# Nanobody mutations at the interface with a Bdellovibrio DUF7674 protein

The target is a DUF7674 family protein from Bdellovibrio bacteriovorus, possibly a single domain of it.

Target sequence: MSSGIDTLNLQVVIKRLLKTYPAFYGPIVKDAHDWIMEDGEILLVLLFGAMGSVIREKTIALELDGFEDVFQLMEEFAISGDDSLSAAVLTGFMESVFNYGKGYDPKFLACLLGPKSREFLVGWERMHGNSSSWLEVDEKG

Starting nanobody, numbered sequentially along the chain: EVQLVESGGGVVQPGGSLRLSCVASRIDYILEVVAWYRQTPGNQRDWLATIIDDGSTGYADSVKGRFTVSRDNAKNTVYLQMNSLRPEDTALYYCRDFPPDYWGQGTLVTVSS

Folding the sequences together gives this model.
């Protein structure tokens, strides 16, 4: 019956997501049956992947309002969350948003990434043999 | 062991209004993220509206402008005000609080002349 995240902590996470970005009502509430199983098991990576899909749709439509707050919140979860929440942000949300190809190119969103998310995506690109140059941050020396 | 209890369903004519209520069976259980759904025979439950503890709300497009979700924190009660009711609003209406995942048994709303 262990979900890998405390139920009270999950309520806080969900409330923050809904307060930050109203479009997440779809994957979190409307489609709750996709990530809360009949036996009560919580599939947190699936939820965060679905939220990433919402961001993909908004990116394609160039509806970028609120993205800064979303990415900042995801970075906070990746840093401060337990292993389950951190994994859901990185392997669920970030992989979903930044899975470019087939006419979808989210690389211009790299400027919204915090350090933890950026480090993960660099590792992800390296694991797949891809260049990570689009993730580089210009800094004064 | 927590049960949610819906009330306020009934028969109403088209164009009418109803207010549904959702409470917890235990007085010490505080409603946090409450969503309303409805279900017609042979179909999945459709999400309608959600309210969280600070009063923030979200609505499905199908009911926006006609339904209003609200809460009275002093009574630990969530309401669904349904206006301009139509025959297609006839359904079993459920409230849900999650996580953890608690449901009510439903309250029937029938809109017919």
């Amino acid at each position: 019956m262990s979900s890998g995240i405390d139920t009270l902590n999950l309520q806080v996470v969900i409330k923050r997501l809904l307060k930050t970005y109203p479009a997440f009502y779809g994957p979190i509430v409307k489609d709750a049956h996709d990530w809360i199983m009949e036996d009560g098991e919580i599939l947190l990576v699936l939820l965060f992947g679905a939220m990433g899909s919402v961001i993909r749709e908004k990116t394609i439509a160039l509806e970028l309002d609120g993205f800064e707050d979303v990415f900042q919140l995801m970075e906070e979860f990746a840093i401060s969350g337990d292993d389950s929440l951190s994994a859901a942000v990185l392997t669920g949300f970030m992989e979903s948003v930044f899975n470019y190809g087939k006419g979808y190119d989210p690389k211009f969103l790299a400027c919204l990434l915090g350090p933890k998310s950026r480090e993960f995506l660099v590792g992800w690109e390296r694991m797949h043999g891809n260049s990570s140059s689009w993730l580089e941050v210009d800094e004064k020396g | 062991e927590v049960q949610l209890v819906e009330s306020g369903g009934g028969v109403v004519q088209p164009g009418g209004s109803l207010r549904l209520s959702c409470v917890a069976s235990r007085i010490d259980y505080i409603l946090e993220v409450v969503a309303w759904y409805r279900q017609t025979p042979g179909n999945q439950r459709d999400w309608l509206a959600t309210i969280i503890d600070d009063g923030s709300t979200g609505y499905a497009d199908s009911v926006k402008g006609r339904f209003t979700v609200s809460r009275d924190n002093a009574k630990n009660t969530v309401y669904l005000q349904m206006n301009s009711l139509r025959p297609e609003d006839t359904a079993l209406y459920y409230c849900r609080d999650f996580p953890p995942d608690y449901w009510g048994q439903g309250t029937l709303v029938t809109v017919s002349s």

All structures here, and every gain, loss or lack of change, come from computation rather than measurement.

## CDR side chains facing the target helices

Trial 1 introduces Glu32→Arg + Asp53→Ala + Asp101→Tyr into the binder, and the predicted effect is negative. In the starting design, Glu32 of CDR1 packs against target Gln11 and forms a salt bridge with Lys15. Asp53 of CDR2 pairs with target Lys15 and Lys19, while Asp101 of CDR3 rests on target Ile36. The variant cannot be placed reliably on the target. Removing acids and adding a positive charge beside the lysines is a plausible cause, although the three mutations cannot be separated.

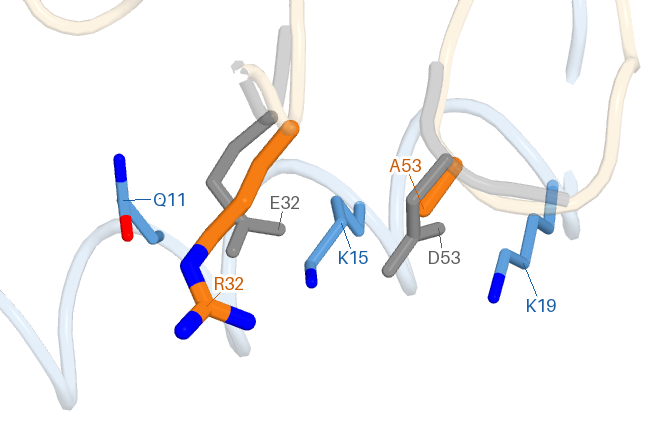
Glu32→Arg and Asp53→Ala near target Gln11, Lys15 and Lys19, with the variant laid onto the earlier pose (old side chains gray, new ones orange, target residues blue). Dashes in these pictures mark polar contacts in a single prediction; only those that persist from model to model count as bonds in the text.

In trial 2, Ala35→Gly ranks lower than the starting design. This CDR1 alanine only grazes target Val29, and glycine makes no persistent contact. Losing the methyl group may cost a little packing or loosen the backbone, but so faint a contact explains little.

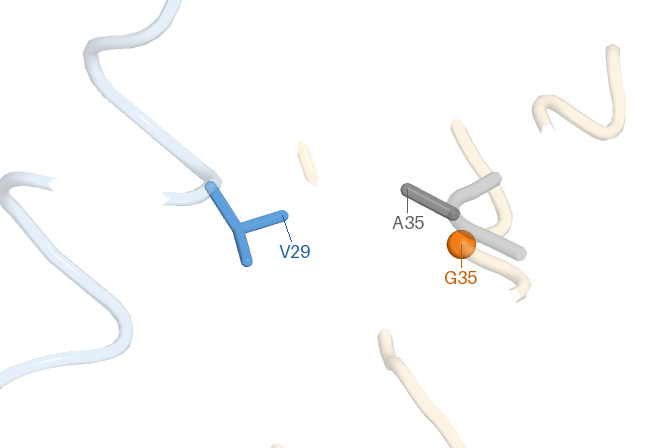
Ala35→Gly beside target Val29.

Trial 3 combines Glu32→Lys + Asp53→Ala + Gly58→Tyr, and computed binding goes down sharply. The acids that pair with target Lys15 and Lys19 are again removed, and a large ring replaces a CDR2 glycine that lies just within reach of target Tyr25. No reliable binding mode emerges. Charge repulsion and crowding could both contribute, and the starting sequence remains the working design.

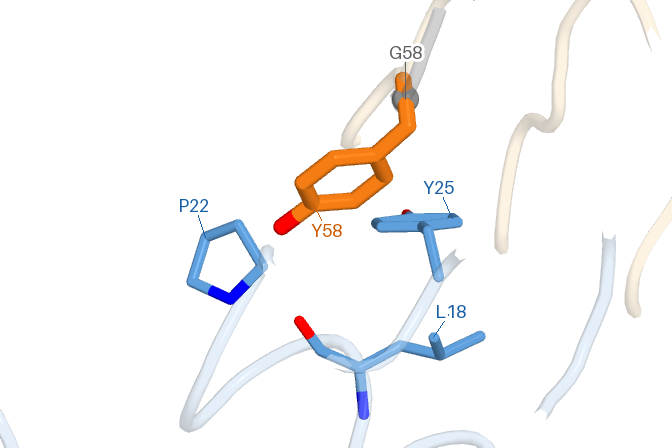
Gly58→Tyr near target Leu18, Pro22 and Tyr25, with the variant superimposed on the earlier pose.

## CDR2 packing and the region around CDR3

With Ile52→Leu + Arg96→Asn + Asp101→Asn, trial 4 scores above the starting design. Ile52 of CDR2 packs on target Lys19, and leucine, which branches farther from the backbone, reaches Leu18 as well. In CDR3, Arg96 brushes target Val29, Ala32 and Ile36, and Asp101 lies against Ile36. Neither asparagine keeps a stable contact.

Nearby, the backbone hydrogen bond to target Gln11 passes from binder Pro99 to Phe98, which also gains packing on Ile14. Pro99 loses its packing on Gln11, and framework Tyr37 loses its hydrogen bond to the backbone of target Val29. Better CDR2 packing and the withdrawal of charges from a nonpolar surface may both help, but no mutation can be credited alone. All three enter the working design.

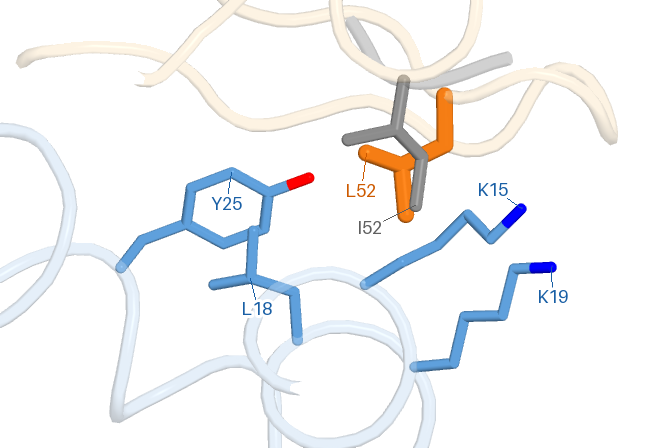
Ile52→Leu among target Lys15, Leu18, Lys19 and Tyr25.

Trial 5, Pro99→Trp, is predicted to impair binding. In the working design this CDR3 proline contacts target Ile36, whereas tryptophan lies against Thr7, Leu10 and Ile42. Its neighbor Phe98 loses both the backbone hydrogen bond to target Gln11 and its packing on Ala32. The bulky ring seems to find new surface at the expense of how the loop sits, so proline is kept.

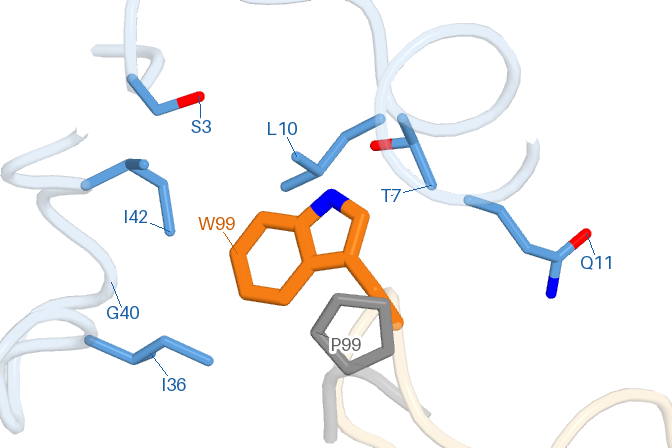
Pro99→Trp with target Ser3, Thr7, Leu10, Gln11, Ile36, Gly40 and Ile42.

Trial 6 returns to Ala35→Gly, and the predicted effect is positive. Neither alanine nor glycine holds a contact with the target in this background, so the contacts do not explain the gain. The contrast with trial 2 suggests that the effect depends on the surrounding sequence. Gly35 is carried forward.

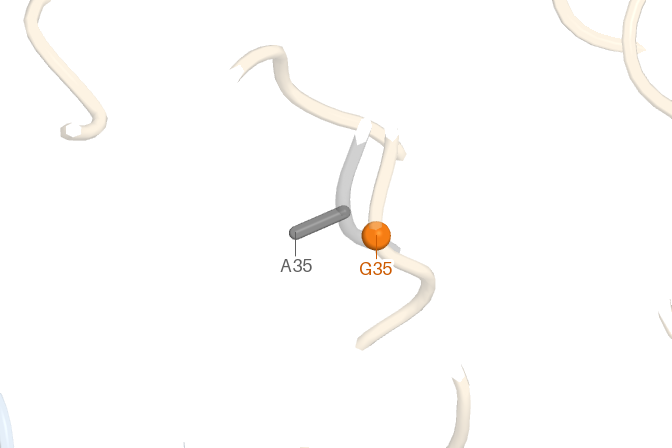
Ala35→Gly, with no target residue close enough to be drawn.

## Around target Gln11, Lys15 and Lys19

In trial 7, Glu32→Ser leaves computed binding essentially unchanged. Glutamate packs on target Gln11 and forms a salt bridge with Lys15, while serine offers only a hydrogen bond to Lys15. A small polar group apparently suffices here, perhaps because binder Asp53 still supplies a countercharge for that lysine. The working design retains Glu32.

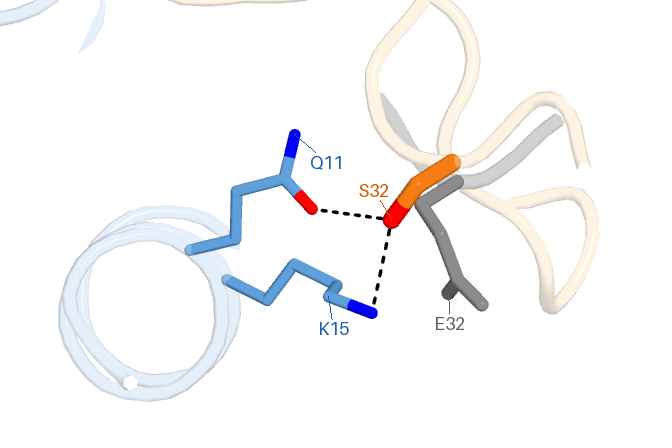
Glu32→Ser next to target Gln11 and Lys15.

Asp53→Gln, in trial 8, ranks far lower than the working design. The aspartate bridges target Lys15 and Lys19, which lie a helical turn apart. Glutamine is longer and uncharged, and the variant has no dependable pose. This single mutation points to a need for the carboxylate, and suggests that Asp53→Ala contributes to the losses in trials 1 and 3.

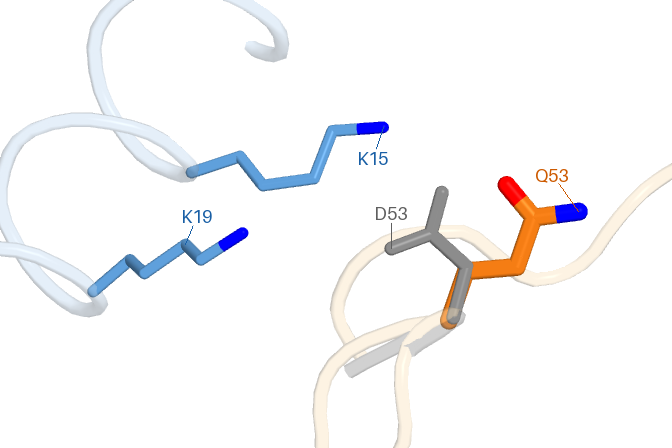
Asp53→Gln with target Lys15 and Lys19.

Trial 9 makes the adjacent mutation Asp54→Ser, and the predicted effect is strongly negative. This CDR2 aspartate packs against target Lys19 and forms a salt bridge with it. With serine, the placement of the binder becomes uncertain. Unlike at position 32, a hydroxyl group does not appear to replace the charge, and both aspartates stay.

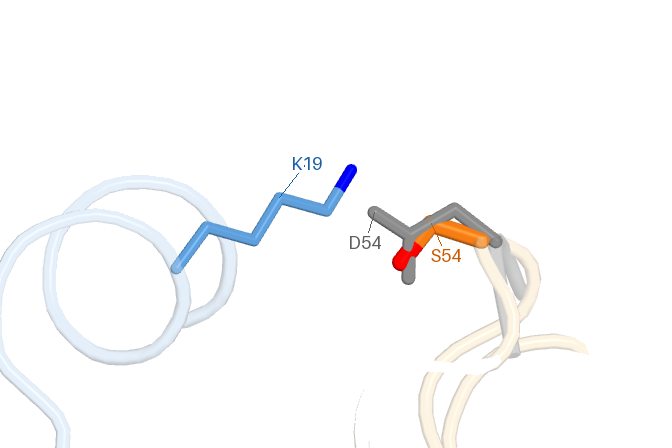
Asp54→Ser near target Lys19, with the variant laid onto the earlier pose.

For Glu32→Ser + Ser56→Thr + Pro99→Leu in trial 10, computed binding goes down. Ser32 again trades the salt bridge with target Lys15 for a hydrogen bond. In CDR2, Thr56 packs on target Lys19, which serine hardly reaches. Leu99 keeps the contact that proline here makes with target Leu10, and adds packing and a backbone hydrogen bond to Gln11.

Against these gains, binder Asp97 loses its hydrogen bond to Gln11, and Phe98 comes away from target Val29. Since Glu32→Ser is neutral alone, the other mutations are the likelier cause. A disturbed CDR3 would echo trial 5, though Thr56 cannot be excluded. None is adopted.

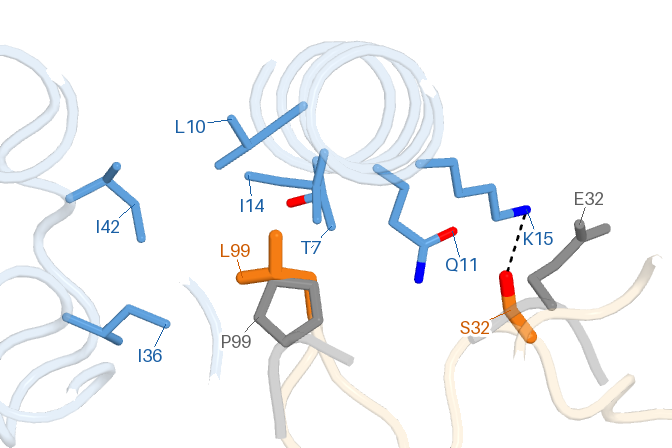
Pro99→Leu and Glu32→Ser with target Thr7, Leu10, Gln11, Ile14, Lys15, Ile36 and Ile42.

## CDR3 and the nonpolar patch

The Phe98→Met variant of trial 11 scores below the working design. Phenylalanine packs into a patch formed by target Ile14, Ile28, Val29, Ala32, Trp35 and Ile36. Methionine preserves the backbone hydrogen bond to target Gln11 but, within the patch, contacts only Val29. Elsewhere, framework Gln44 gains packing and a hydrogen bond with target His33, and Pro99 gains packing on Gln11, while Asp54 loses its packing on Lys19. A slender, flexible chain probably cannot cover the patch as the ring does.

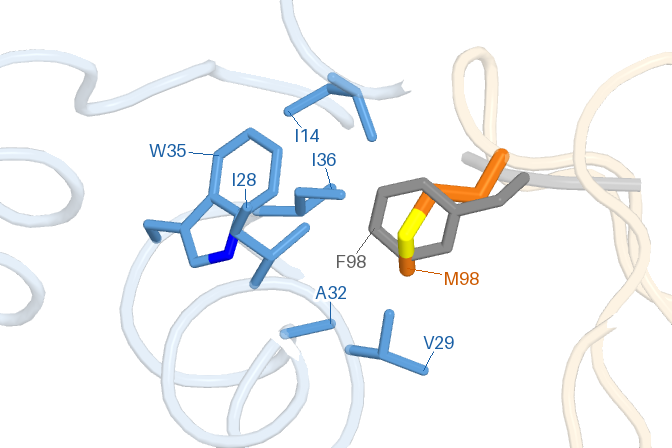
Phe98→Met against target Ile14, Ile28, Val29, Ala32, Trp35 and Ile36.

Trial 12, Pro100→Gln, is predicted to improve binding. Pro100 has no lasting contact in the working design, and glutamine only skims target Gln11. The clearer change is next door, where binder Pro99 gains packing on Gln11 and Ile14. Replacing the second of two consecutive prolines may let the loop settle against the helix, making the benefit indirect. Gln100 joins the working design.

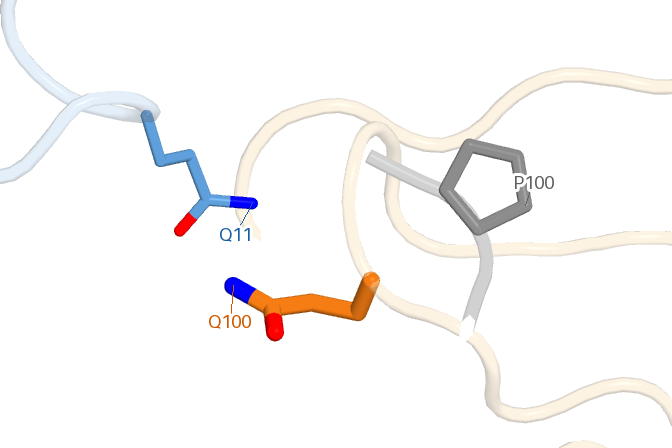
Pro100→Gln near target Gln11, with the old binder laid onto the new pose.

In trial 13, Phe98→Asp has a negative predicted effect. The backbone hydrogen bond to target Gln11 survives, but all of the ring's packing on the patch disappears. Binder Gln44 picks up a contact with target His33, and Asp97 a backbone hydrogen bond to Gln11. These evidently do not compensate, as expected when a short, charged side chain faces a nonpolar surface.

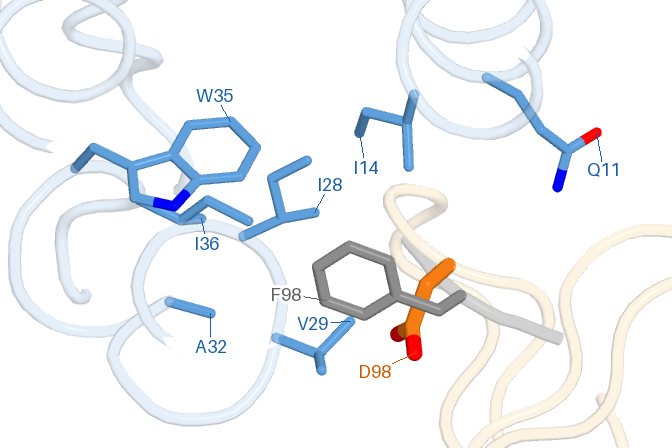
Phe98→Asp with target Gln11, Ile14, Ile28, Val29, Ala32, Trp35 and Ile36.

With Phe98→Leu, trial 14 ranks lower than the working design. Leucine keeps the backbone hydrogen bond and packs on target Val29 and Ala32, but misses Ile14, Ile28, Trp35 and Ile36. Binder Pro99 now contacts Trp35, and Asn101 forms a hydrogen bond to the backbone of target Glu38. Together with the methionine result, this suggests that the site needs the breadth of the ring as well as hydrophobicity. Phe98 is retained.

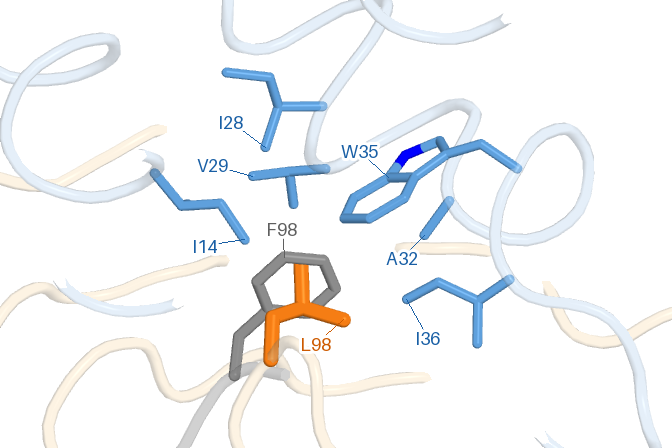
Phe98→Leu facing target Ile14, Ile28, Val29, Ala32, Trp35 and Ile36.

## Around target Tyr25 and neighboring sites

Computed binding goes down with Thr50→Ile in trial 15. This CDR2 threonine packs on target Tyr25, and isoleucine keeps that contact while adding Val29. The contacts do not account for the loss, but the result shows that extra nonpolar contact need not raise predicted affinity. Threonine stays.

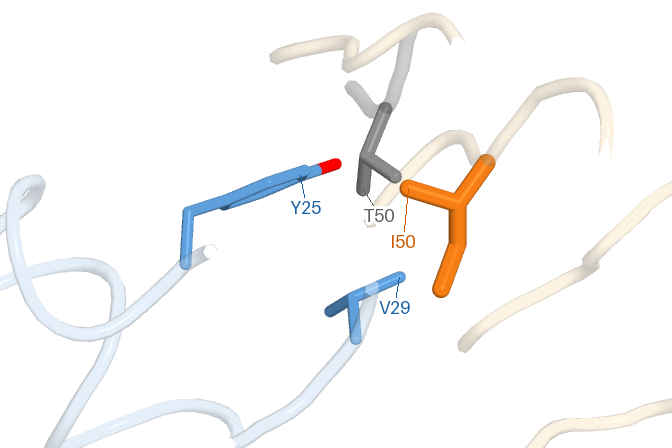
Thr50→Ile beside target Tyr25 and Val29.

Trial 16, Glu32→Asp + Gly58→Tyr + Phe98→Tyr, scores far below the working design. Asp32 preserves the packing on target Gln11 and the salt bridge with Lys15. Tyr58 packs on target Leu18 and Tyr25, where glycine makes only a marginal contact with Tyr25. Tyr98 keeps the backbone hydrogen bond and the contacts with target Ile14 and Ile36, but loses Ile28, Val29, Ala32 and Trp35.

In CDR2, Thr50 comes off target Tyr25, Leu52 comes off Lys19, and Asp53 loses its salt bridge with Lys19. Tyr58 may push this loop aside, while the hydroxyl of Tyr98 may fit the nonpolar patch poorly. Neither mutation is tested alone, and the variant is set aside.

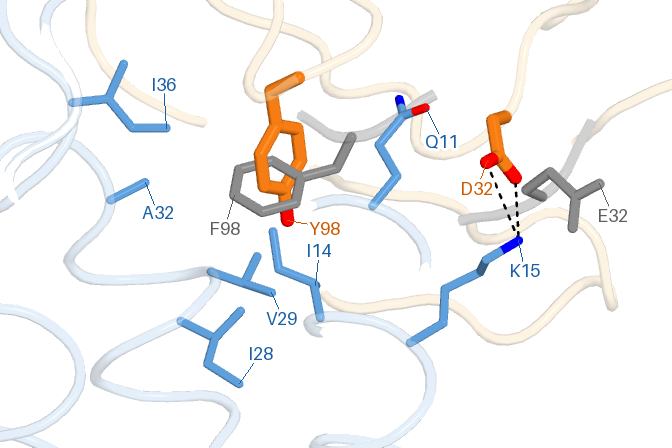
Phe98→Tyr and Glu32→Asp with target Gln11, Ile14, Lys15, Ile28, Val29, Ala32 and Ile36.

## What the predictions favor at this interface

The best design overall is that of trial 12, carrying Ala35→Gly + Ile52→Leu + Arg96→Asn + Pro100→Gln + Asp101→Asn. It ranks far higher than the starting design, and its interface is predicted with confidence.

Final sequence: EVQLVESGGGVVQPGGSLRLSCVASRIDYILEVVGWYRQTPGNQRDWLATILDDGSTGYADSVKGRFTVSRDNAKNTVYLQMNSLRPEDTALYYCNDFPQNYWGQGTLVTVSS

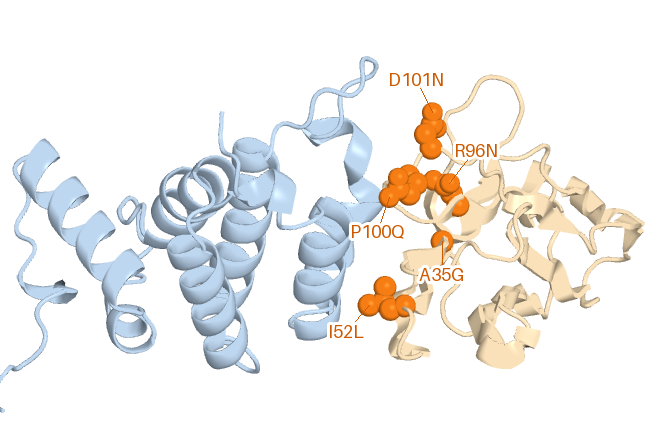
The final complex, with the target pale blue, the binder pale orange and side chains that differ from the start as orange spheres.

The predictions favor a binder that meets target Lys15 and Lys19 with aspartates at positions 53 and 54, and fills the patch from Ile14 to Ile36 with phenylalanine at 98. Position 32 is more forgiving, accepting glutamate or serine. In CDR3, Pro99 suits target Leu10, Gln11 and Ile14, helped by glutamine at 100, while Asp97 and the Phe98 backbone form hydrogen bonds to Gln11.

Around these anchors, binder Val33 packs on target Gln11 and Lys15, Thr50 on Tyr25, and framework Trp47 on Tyr25, Val29 and Lys30, although Val33 and Trp47 are never varied. Leu52, which covers target Leu18 and Lys19, is supported only together with Asn96 and Asn101, and the benefit of Gly35 depends on context.

The predictions argue against neutralizing either CDR2 aspartate, shrinking or charging the side chain at 98, and placing tryptophan at 99 or isoleucine at 50. Positive charge at 32, leucine at 99 and tyrosine at 58 or 98 also warrant caution, though they appear only in combinations. New contacts at the margins are generally not predicted to repay a disturbance of the lysine salt bridges or the packing of Phe98.